Designing an antibody Fv against CsgE

The target is the curli production assembly/transport component CsgE from Hymenobacter: MPPAKLEEALRLMLRADSASQHAGAESAGLVLDQALSKPGHDFYDLFYNSFEAPPGSNDFTVLVGERPGRGNSSLVVLTVNDQELIETPLPTRLDQMEELVAQAVEIAQGFLVEAQNVSRQLESGRRTPLEVY

The starting Fv pairs a heavy chain (HC) with a light chain (LC): VH: EVQLQESGPSLVKPSQTLSLTCSVTGDSITSNGWSWIRKFPGNKLEYMGYINSVGIAFYHPSLKSRISITRDTSKNQYYLQLNSVTTEDTATYYCASLYLDVWGAGTTVTVSS VL: DIVLTQSPATLSVTPGDSVSLSCRASQSIESWLHWYQQKSHESPRLLIKYASTLVSGIPSRFSGSGSGTDFTLSINSVETEDFGMYFCQQSYSMPLTFGGGTKLEIK

The two are predicted to dock like this:
């Protein structure tokens, strides 16, 4: 098998393994590939391999989607819990893709930390009597 | 075991809105993404767009001004709406899973006066 | 857009013949090419993904080959159930595009 076809076959196997690993994690987060073309799947593969959910994160969904751009280009759309956090052109060069993925990981992690902070505030407010004034 | 079935009118007048329903059985529409494709007379296929597992829709650029893909999770259905149709929109319309591995049988829509 | 050109448009054969259907891309799509079958009054059916990977449940008489711009779907010993339309589709880049199809019909 040519090296390029071997790489493609390995990516296919990793996607199947990732989907199997995340299929039953309802109380844990999901990271899903719903891109349509090669660049979107490449982003997902790199994102998945780099992304580590913040401690205490659960019940989240990270979705990688792909919107058409100009010509044969496309835009990656990164969604966390129904919120579109990123919509940006997908680069074709690996170094640019890796830089974009690193930024996307930081953005997704920051969003999940902030969601935890908001959740803690709501729990505290529910237990605190606010009627006193 | 996933099955898809298109439904809607077979005849639509020019300038009106084409509305189609895809009913999904054997899986929840929230566990996947779902696509619309059409086949024109002469066997030309066009990918129209998709709706992802959280309800965000993505459209072919040539259709973006006229197309809407939505869903109703309680009915396990998703929908195609195409505004301001012309005779050039006459086609067989298919619903399909995100990666086009499961398709409906298609529904033929004629746009004519 | 990436144009996929299928040939021949129609192929008439006798059951038992072996056939090859061609799909050519207007630019390299590496191996991001998929093959579908659609018989009369049936849903399209995915046969081959990524140029050469046979989909689970598809008979082994179907095979795919090629990379870059030139792809082939082969059917070894055509059976009566194989007659219908065949089309290719690429997912190398957006928008996703399809070939014009090859009709496989009984001679």

The site spans the target's Q34–S37 loop, helical K38 and H41, and a stretch of strands and loops from T61 to E84. Binder residues always carry HC or LC, and unprefixed residues belong to the target. Numbering runs sequentially along each chain. All structures and binding outcomes here are computed rather than measured. Each trial makes one or more swaps in the incumbent, the best design so far.

1. Is the variant with HC A57→E, LC W32→D and LC M94→V a stronger binder? Prediction: No, it is far weaker. In the incumbent, LC W32 rests against K38 and H41, LC M94 nestles among L36, E66, P68 and S74, and HC A57 grazes R67. Shrinking both light-chain residues plausibly costs packing, but the variant cannot be placed reliably, and no single swap can be blamed.

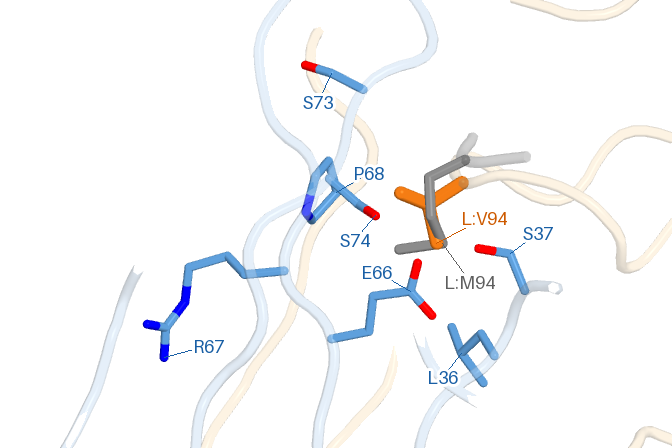
LC M94→V is laid onto the earlier pose, with the old side chain gray, the new one orange and target residues including L36, E66, P68 and S74 blue. In every panel, a dashed line is a polar contact in that particular model; the text goes by what most predictions agree on, which may be fewer bonds.

2. What does HC N52→T do to binding? Prediction: It greatly enhances binding, and the variant becomes the incumbent. In CDR-H2, asparagine only brushes Q34 and L63, whereas threonine settles against L63. Its methyl group probably suits that leucine better than a polar amide does.

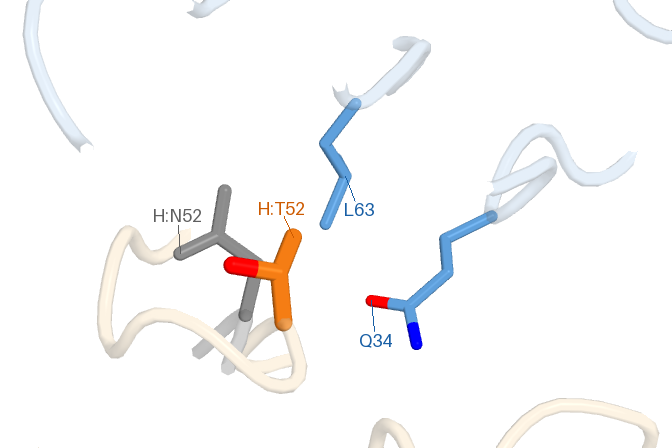
HC N52→T is shown with Q34 and L63.

3. Is the combination of HC N32→R, LC E30→I and LC S91→H affinity-enhancing, affinity-reducing or neutral? Prediction: Strongly affinity-reducing. Beforehand, HC N32 skims Q34, LC E30 lies against K38, and LC S91 shares a backbone-to-backbone hydrogen bond with K38. The larger arginine or histidine may crowd the site, but without a dependable pose this remains a guess.

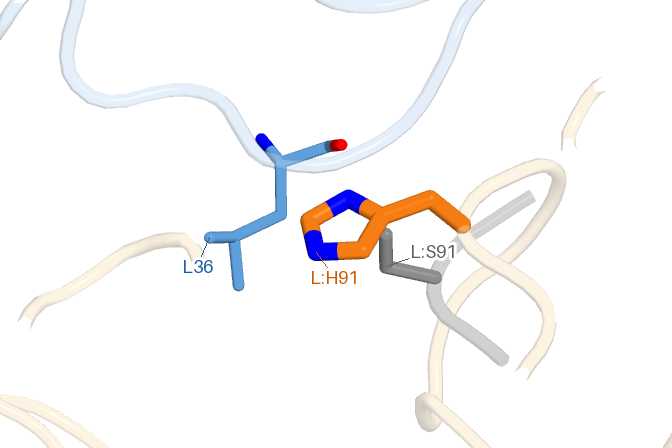
LC S91→H appears beside L36.

4. Does LC W32→N reduce affinity for the target? Prediction: Yes, affinity seems to fall sharply. The CDR-L1 tryptophan covers K38 and H41, while asparagine hardly reaches K38. Elsewhere, HC S53 loses its side-chain bond to Q34 and HC V54 leaves L63 and D82, although other residues gain contacts with Q34 and N72. A small amide apparently cannot replace the broad ring.

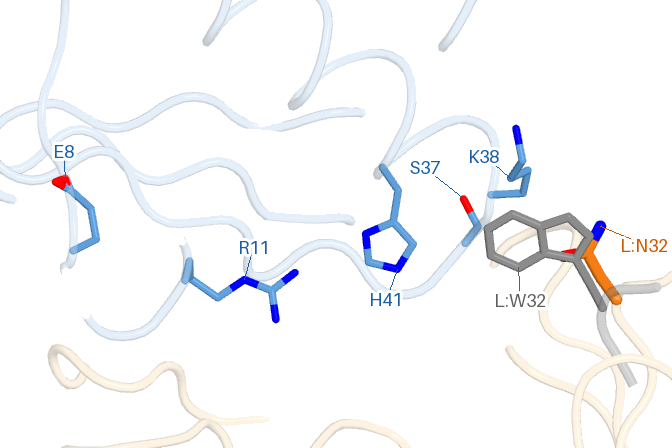
LC W32→N is shown with S37, K38 and H41.

5. Is the LC S91→N variant a stronger binder? Prediction: No, it binds about as well, so the incumbent stays. This CDR-L3 position keeps its backbone bond with K38 and adds a hydrogen bond to the L36 backbone. The new bond may only repay the cost of taking the amide out of water.

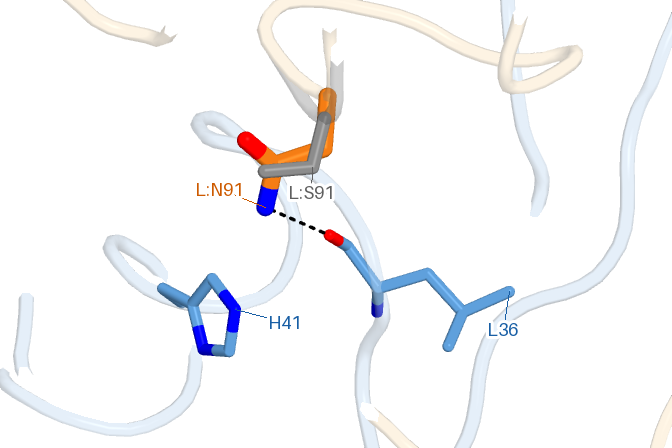
LC S91→N is drawn with L36 and H41.

6. What do HC S53→A, HC Y59→H and HC L98→P together do to binding? Prediction: They severely impair it. Alanine gives up the side-chain bond to Q34, and HC 59 stays at the fringe of P68. In CDR-H3, leucine presses on Q34 and L36, but proline merely grazes L36, and neighboring HC Y99 loses its bonds to the D33 and A35 backbone. Proline may distort the loop, though this trial does not isolate it.

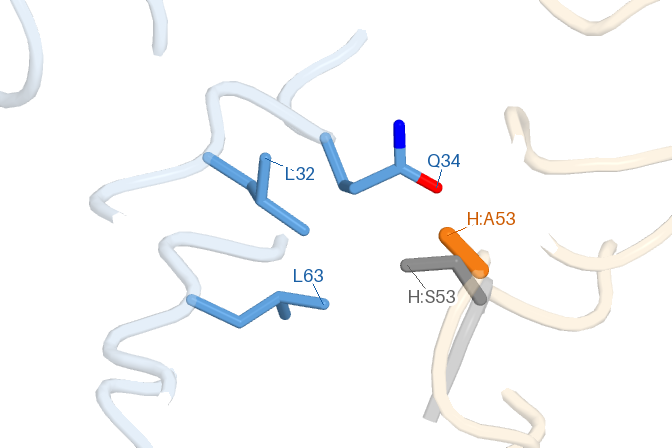
HC S53→A appears with L32, Q34 and L63.

7. Would you class LC W32→Y as affinity-enhancing, affinity-reducing or neutral? Prediction: Neutral, and tryptophan is retained. Tyrosine still lies against K38 but no longer against H41. Read alongside trial 4, this suggests that an aromatic face on the lysine's hydrocarbon stem matters more than the histidine contact.

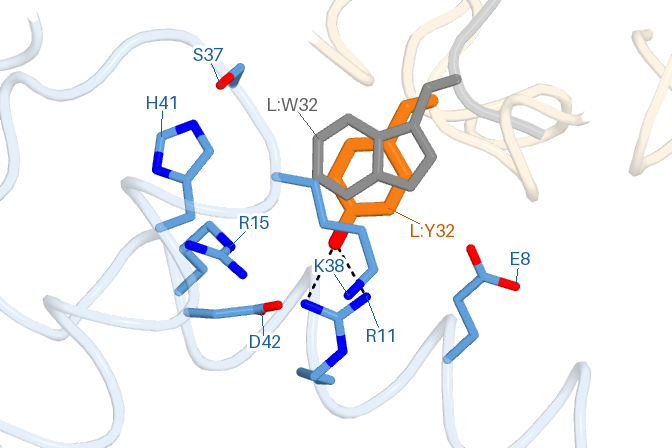
LC W32→Y is shown with E8, K38, H41 and D42.

8. Does HC G33→N reduce affinity? Prediction: Yes, affinity seems to drop steeply. This CDR-H1 glycine makes only faint contact with Q34, and the variant finds no convincing pose. The contacts do not explain the loss; perhaps the loop needs glycine's flexibility or lacks room for a side chain.

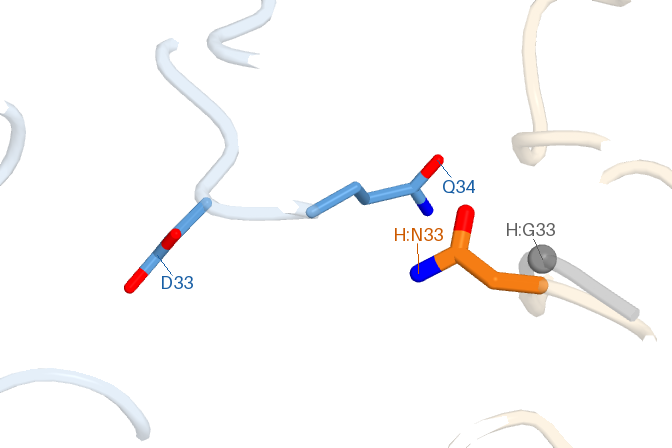
HC G33→N is laid onto the earlier pose beside D33 and Q34.

9. Is the HC I56→Q variant a stronger binder? Prediction: Yes, stronger, and it becomes the incumbent. In CDR-H2, isoleucine leans on T79 and D82, whereas glutamine hydrogen-bonds to T79 and E84. A neutral amide likely suits this polar, acidic patch better than a hydrocarbon, even though HC V54 loses touch with D82.

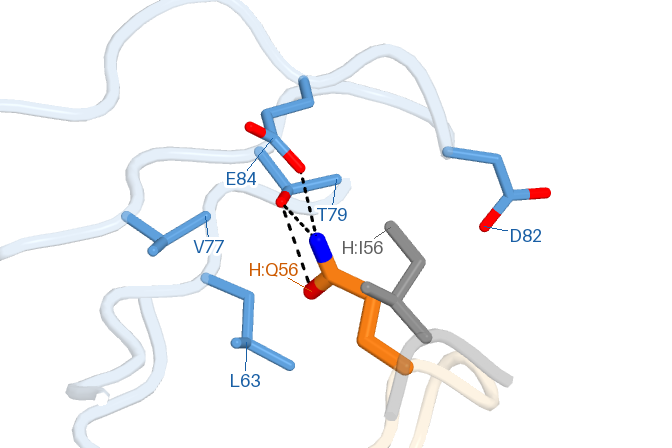
HC I56→Q is drawn with T79, D82 and E84.

10. What happens to binding with HC A57→V, HC F58→S and LC S91→N? Prediction: It is enhanced, and all three swaps enter the incumbent. HC 57, previously without a steady partner, bonds through its backbone to R67. At HC 58, serine gives up phenylalanine's contact with V77, stays against R67 and hydrogen-bonds to the E66 backbone. LC N91 again adds its bond to L36. Since that swap is neutral alone, the gain probably involves the CDR-H2 pair fitting the target strand more closely.

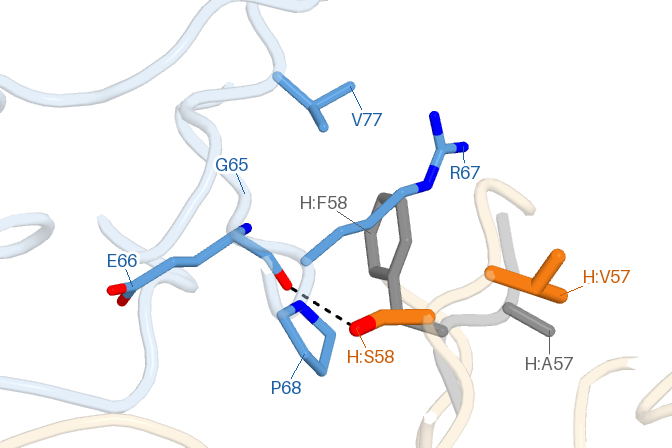
HC F58→S and HC A57→V appear with E66, R67, P68 and V77.

11. Is LC L96→I affinity-enhancing, affinity-reducing or neutral? Prediction: Neutral, so leucine stays. Both isomers meet L36 from CDR-L3, suggesting that this hydrophobic contact tolerates a change in branching.

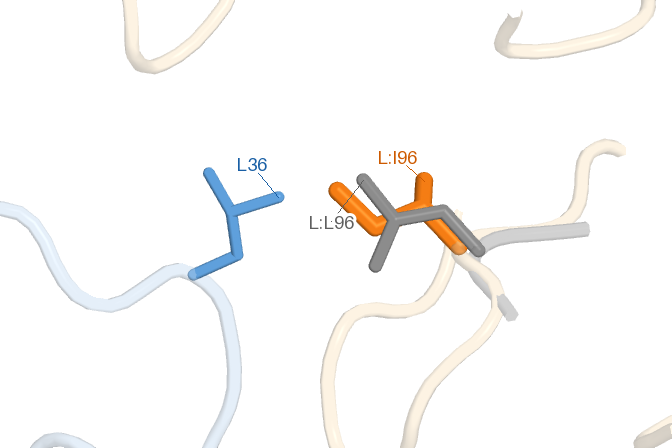
LC L96→I is shown beside L36.

12. Do HC T52→N, HC Q56→R and HC S58→Y reduce affinity? Prediction: Yes, affinity seems to decrease greatly. Asparagine loosens the contact with L63, reversing trial 2. Glutamine at HC 56 now simply rests on T79; arginine instead forms a salt bridge with E84 but sits near the equally positive R67. Tyrosine reaches L36, R67 and P68 without serine's bond to E66, and LC M94 slips off R67 and S74. Any of the swaps could contribute.

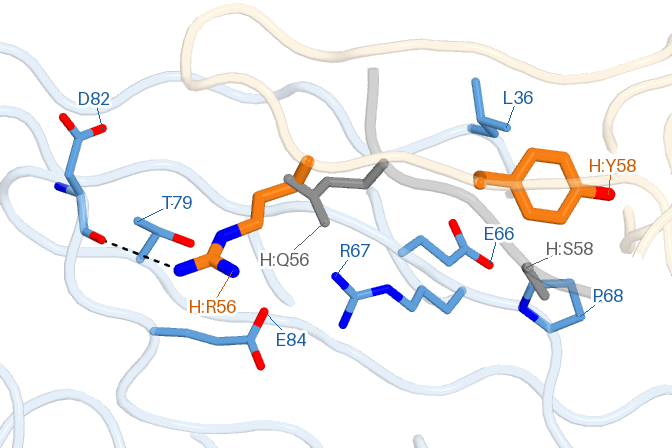
HC Q56→R and HC S58→Y are drawn with L36, E66, R67, T79 and E84.

13. Is the HC N32→D variant a stronger binder? Prediction: No, it binds about as well and is not kept. Aspartate trades a glancing contact with Q34 for a salt bridge with K5, while LC M94 loses S74. Water may screen the new charge pair enough that it adds little.

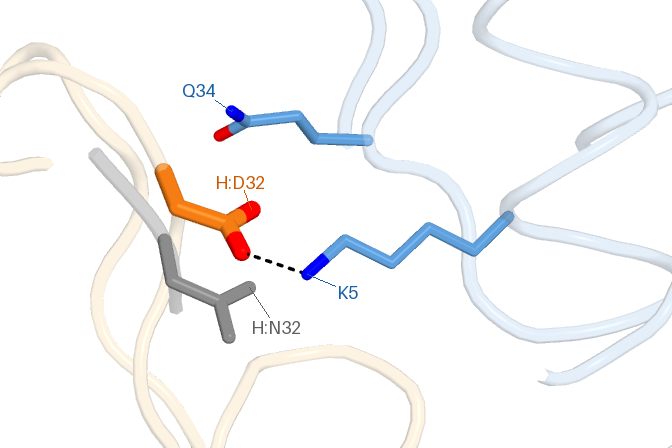
HC N32→D appears with K5 and Q34.

14. How do HC T52→L, HC S58→N and HC Y59→F affect binding? Prediction: They impair it badly. Leucine lies against Q34 instead of L63. Asparagine keeps the E66 backbone bond and adds a bond to R67, while HC 59 still only skims P68. However, HC Y50 loses its bond to Q34, HC V57 its bond to R67, and HC Q56 shifts from T79 to E84. The larger residues at HC 52 and HC 58 may unsettle CDR-H2 as a whole.

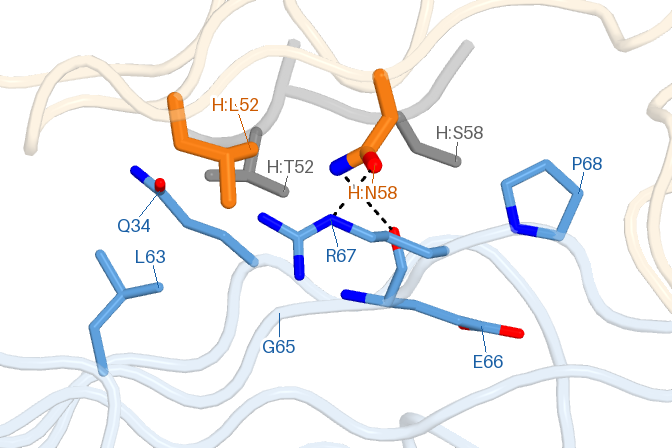
HC S58→N and HC T52→L are shown with Q34, L63, E66 and R67.

15. Does HC S53→G count as affinity-enhancing, affinity-reducing or neutral? Prediction: Neutral, and serine remains. Glycine drops the side-chain hydrogen bond to Q34 but preserves the backbone one. The hydroxyl therefore looks dispensable, which makes its removal a less likely cause of the loss in trial 6.

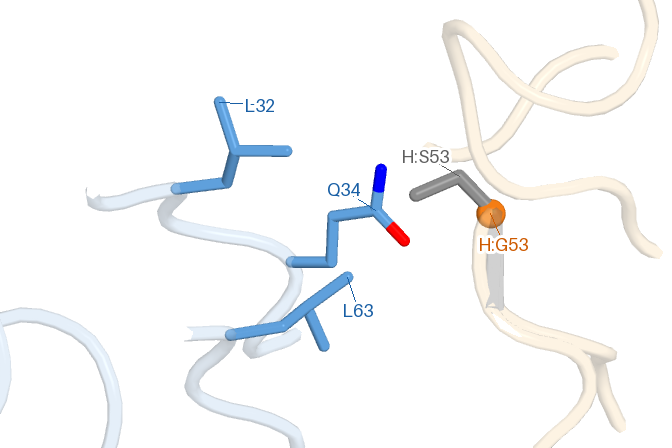
HC S53→G is drawn with L32, Q34 and L63.

16. Does HC Y50→W reduce affinity? Prediction: Yes, affinity seems to decrease. This CDR-H2 tyrosine touches L36 and hydrogen-bonds to the backbone of Q34 and E66. Tryptophan contacts L36 and P68 but makes neither bond, while HC Y99 parts from L36 and HC Q56 from T79. Extra ring surface appears to be a poor substitute for a well-placed hydroxyl.

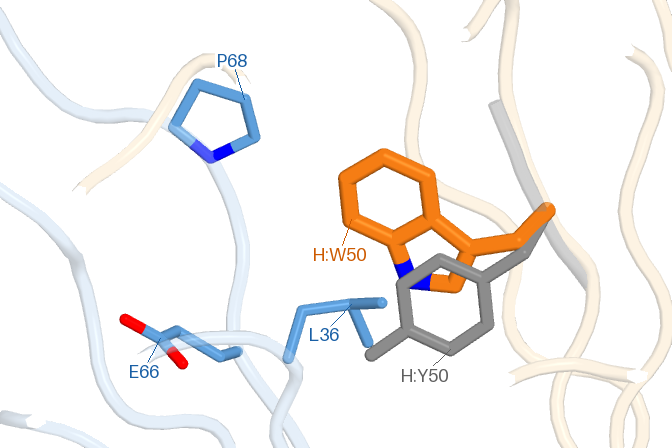
HC Y50→W is shown with L36, E66 and P68, the old binder laid onto the new pose.

17. Is the HC S58→L variant a stronger binder? Prediction: No, it is much weaker. Leucine spreads across G65, E66, R67 and V77 but forfeits the hydrogen bond to the E66 backbone. HC Q56 also loses T79, and LC M94 exchanges S74 for S37. This strand seems to prefer a small polar partner to broader hydrophobic contact.

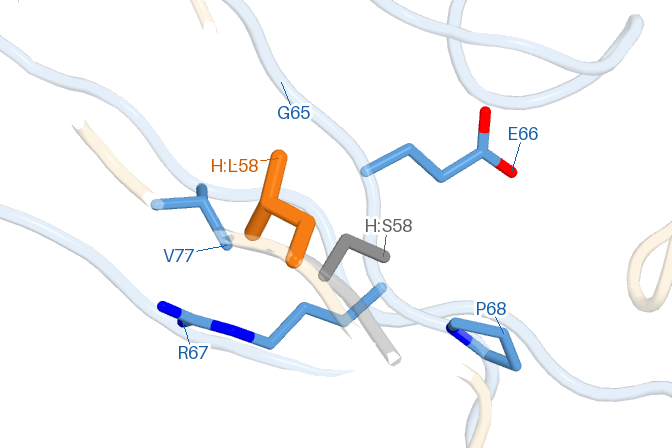
HC S58→L appears with G65, E66, R67 and V77.

The best design overall is the incumbent from trial 10, carrying HC N52→T, HC I56→Q, HC A57→V, HC F58→S and LC S91→N. It is predicted to bind far better than the starting Fv, with a confidently modelled interface.

Its sequence is: VH: EVQLQESGPSLVKPSQTLSLTCSVTGDSITSNGWSWIRKFPGNKLEYMGYITSVGQVSYHPSLKSRISITRDTSKNQYYLQLNSVTTEDTATYYCASLYLDVWGAGTTVTVSS VL: DIVLTQSPATLSVTPGDSVSLSCRASQSIESWLHWYQQKSHESPRLLIKYASTLVSGIPSRFSGSGSGTDFTLSINSVETEDFGMYFCQQNYSMPLTFGGGTKLEIK

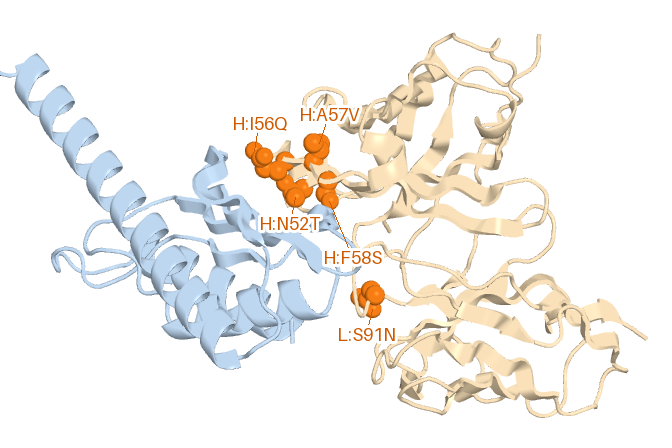
The final complex shows the target in pale blue and the binder in pale orange, with side chains that differ from the start as orange spheres.

What, then, does CsgE want from a binder? Around L36, the predictions favor a hydrophobic enclosure built from HC Y47, HC Y50, HC L98, HC Y99, LC M94 and LC L96, with HC Y50 and HC Y99 also bonding to the target backbone. At K38, they favor tryptophan or tyrosine at LC 32, supported by backbone bonds from LC 91 and LC 92. Along the strands, they favor compact threonine at HC 52 against L63, neutral polar glutamine at HC 56 near T79, and small, hydrogen-bonding serine at HC 58, beside the backbone bond from HC V57 to R67.

The predictions tolerate glycine at HC 53, aspartate at HC 32 and isoleucine at LC 96. They disfavor removing the ring at LC 32, or placing asparagine at HC 33, tryptophan at HC 50 or leucine at HC 58. Proline at HC 98 and a positive charge next to R67 are also suspect, though each is tried only alongside other swaps.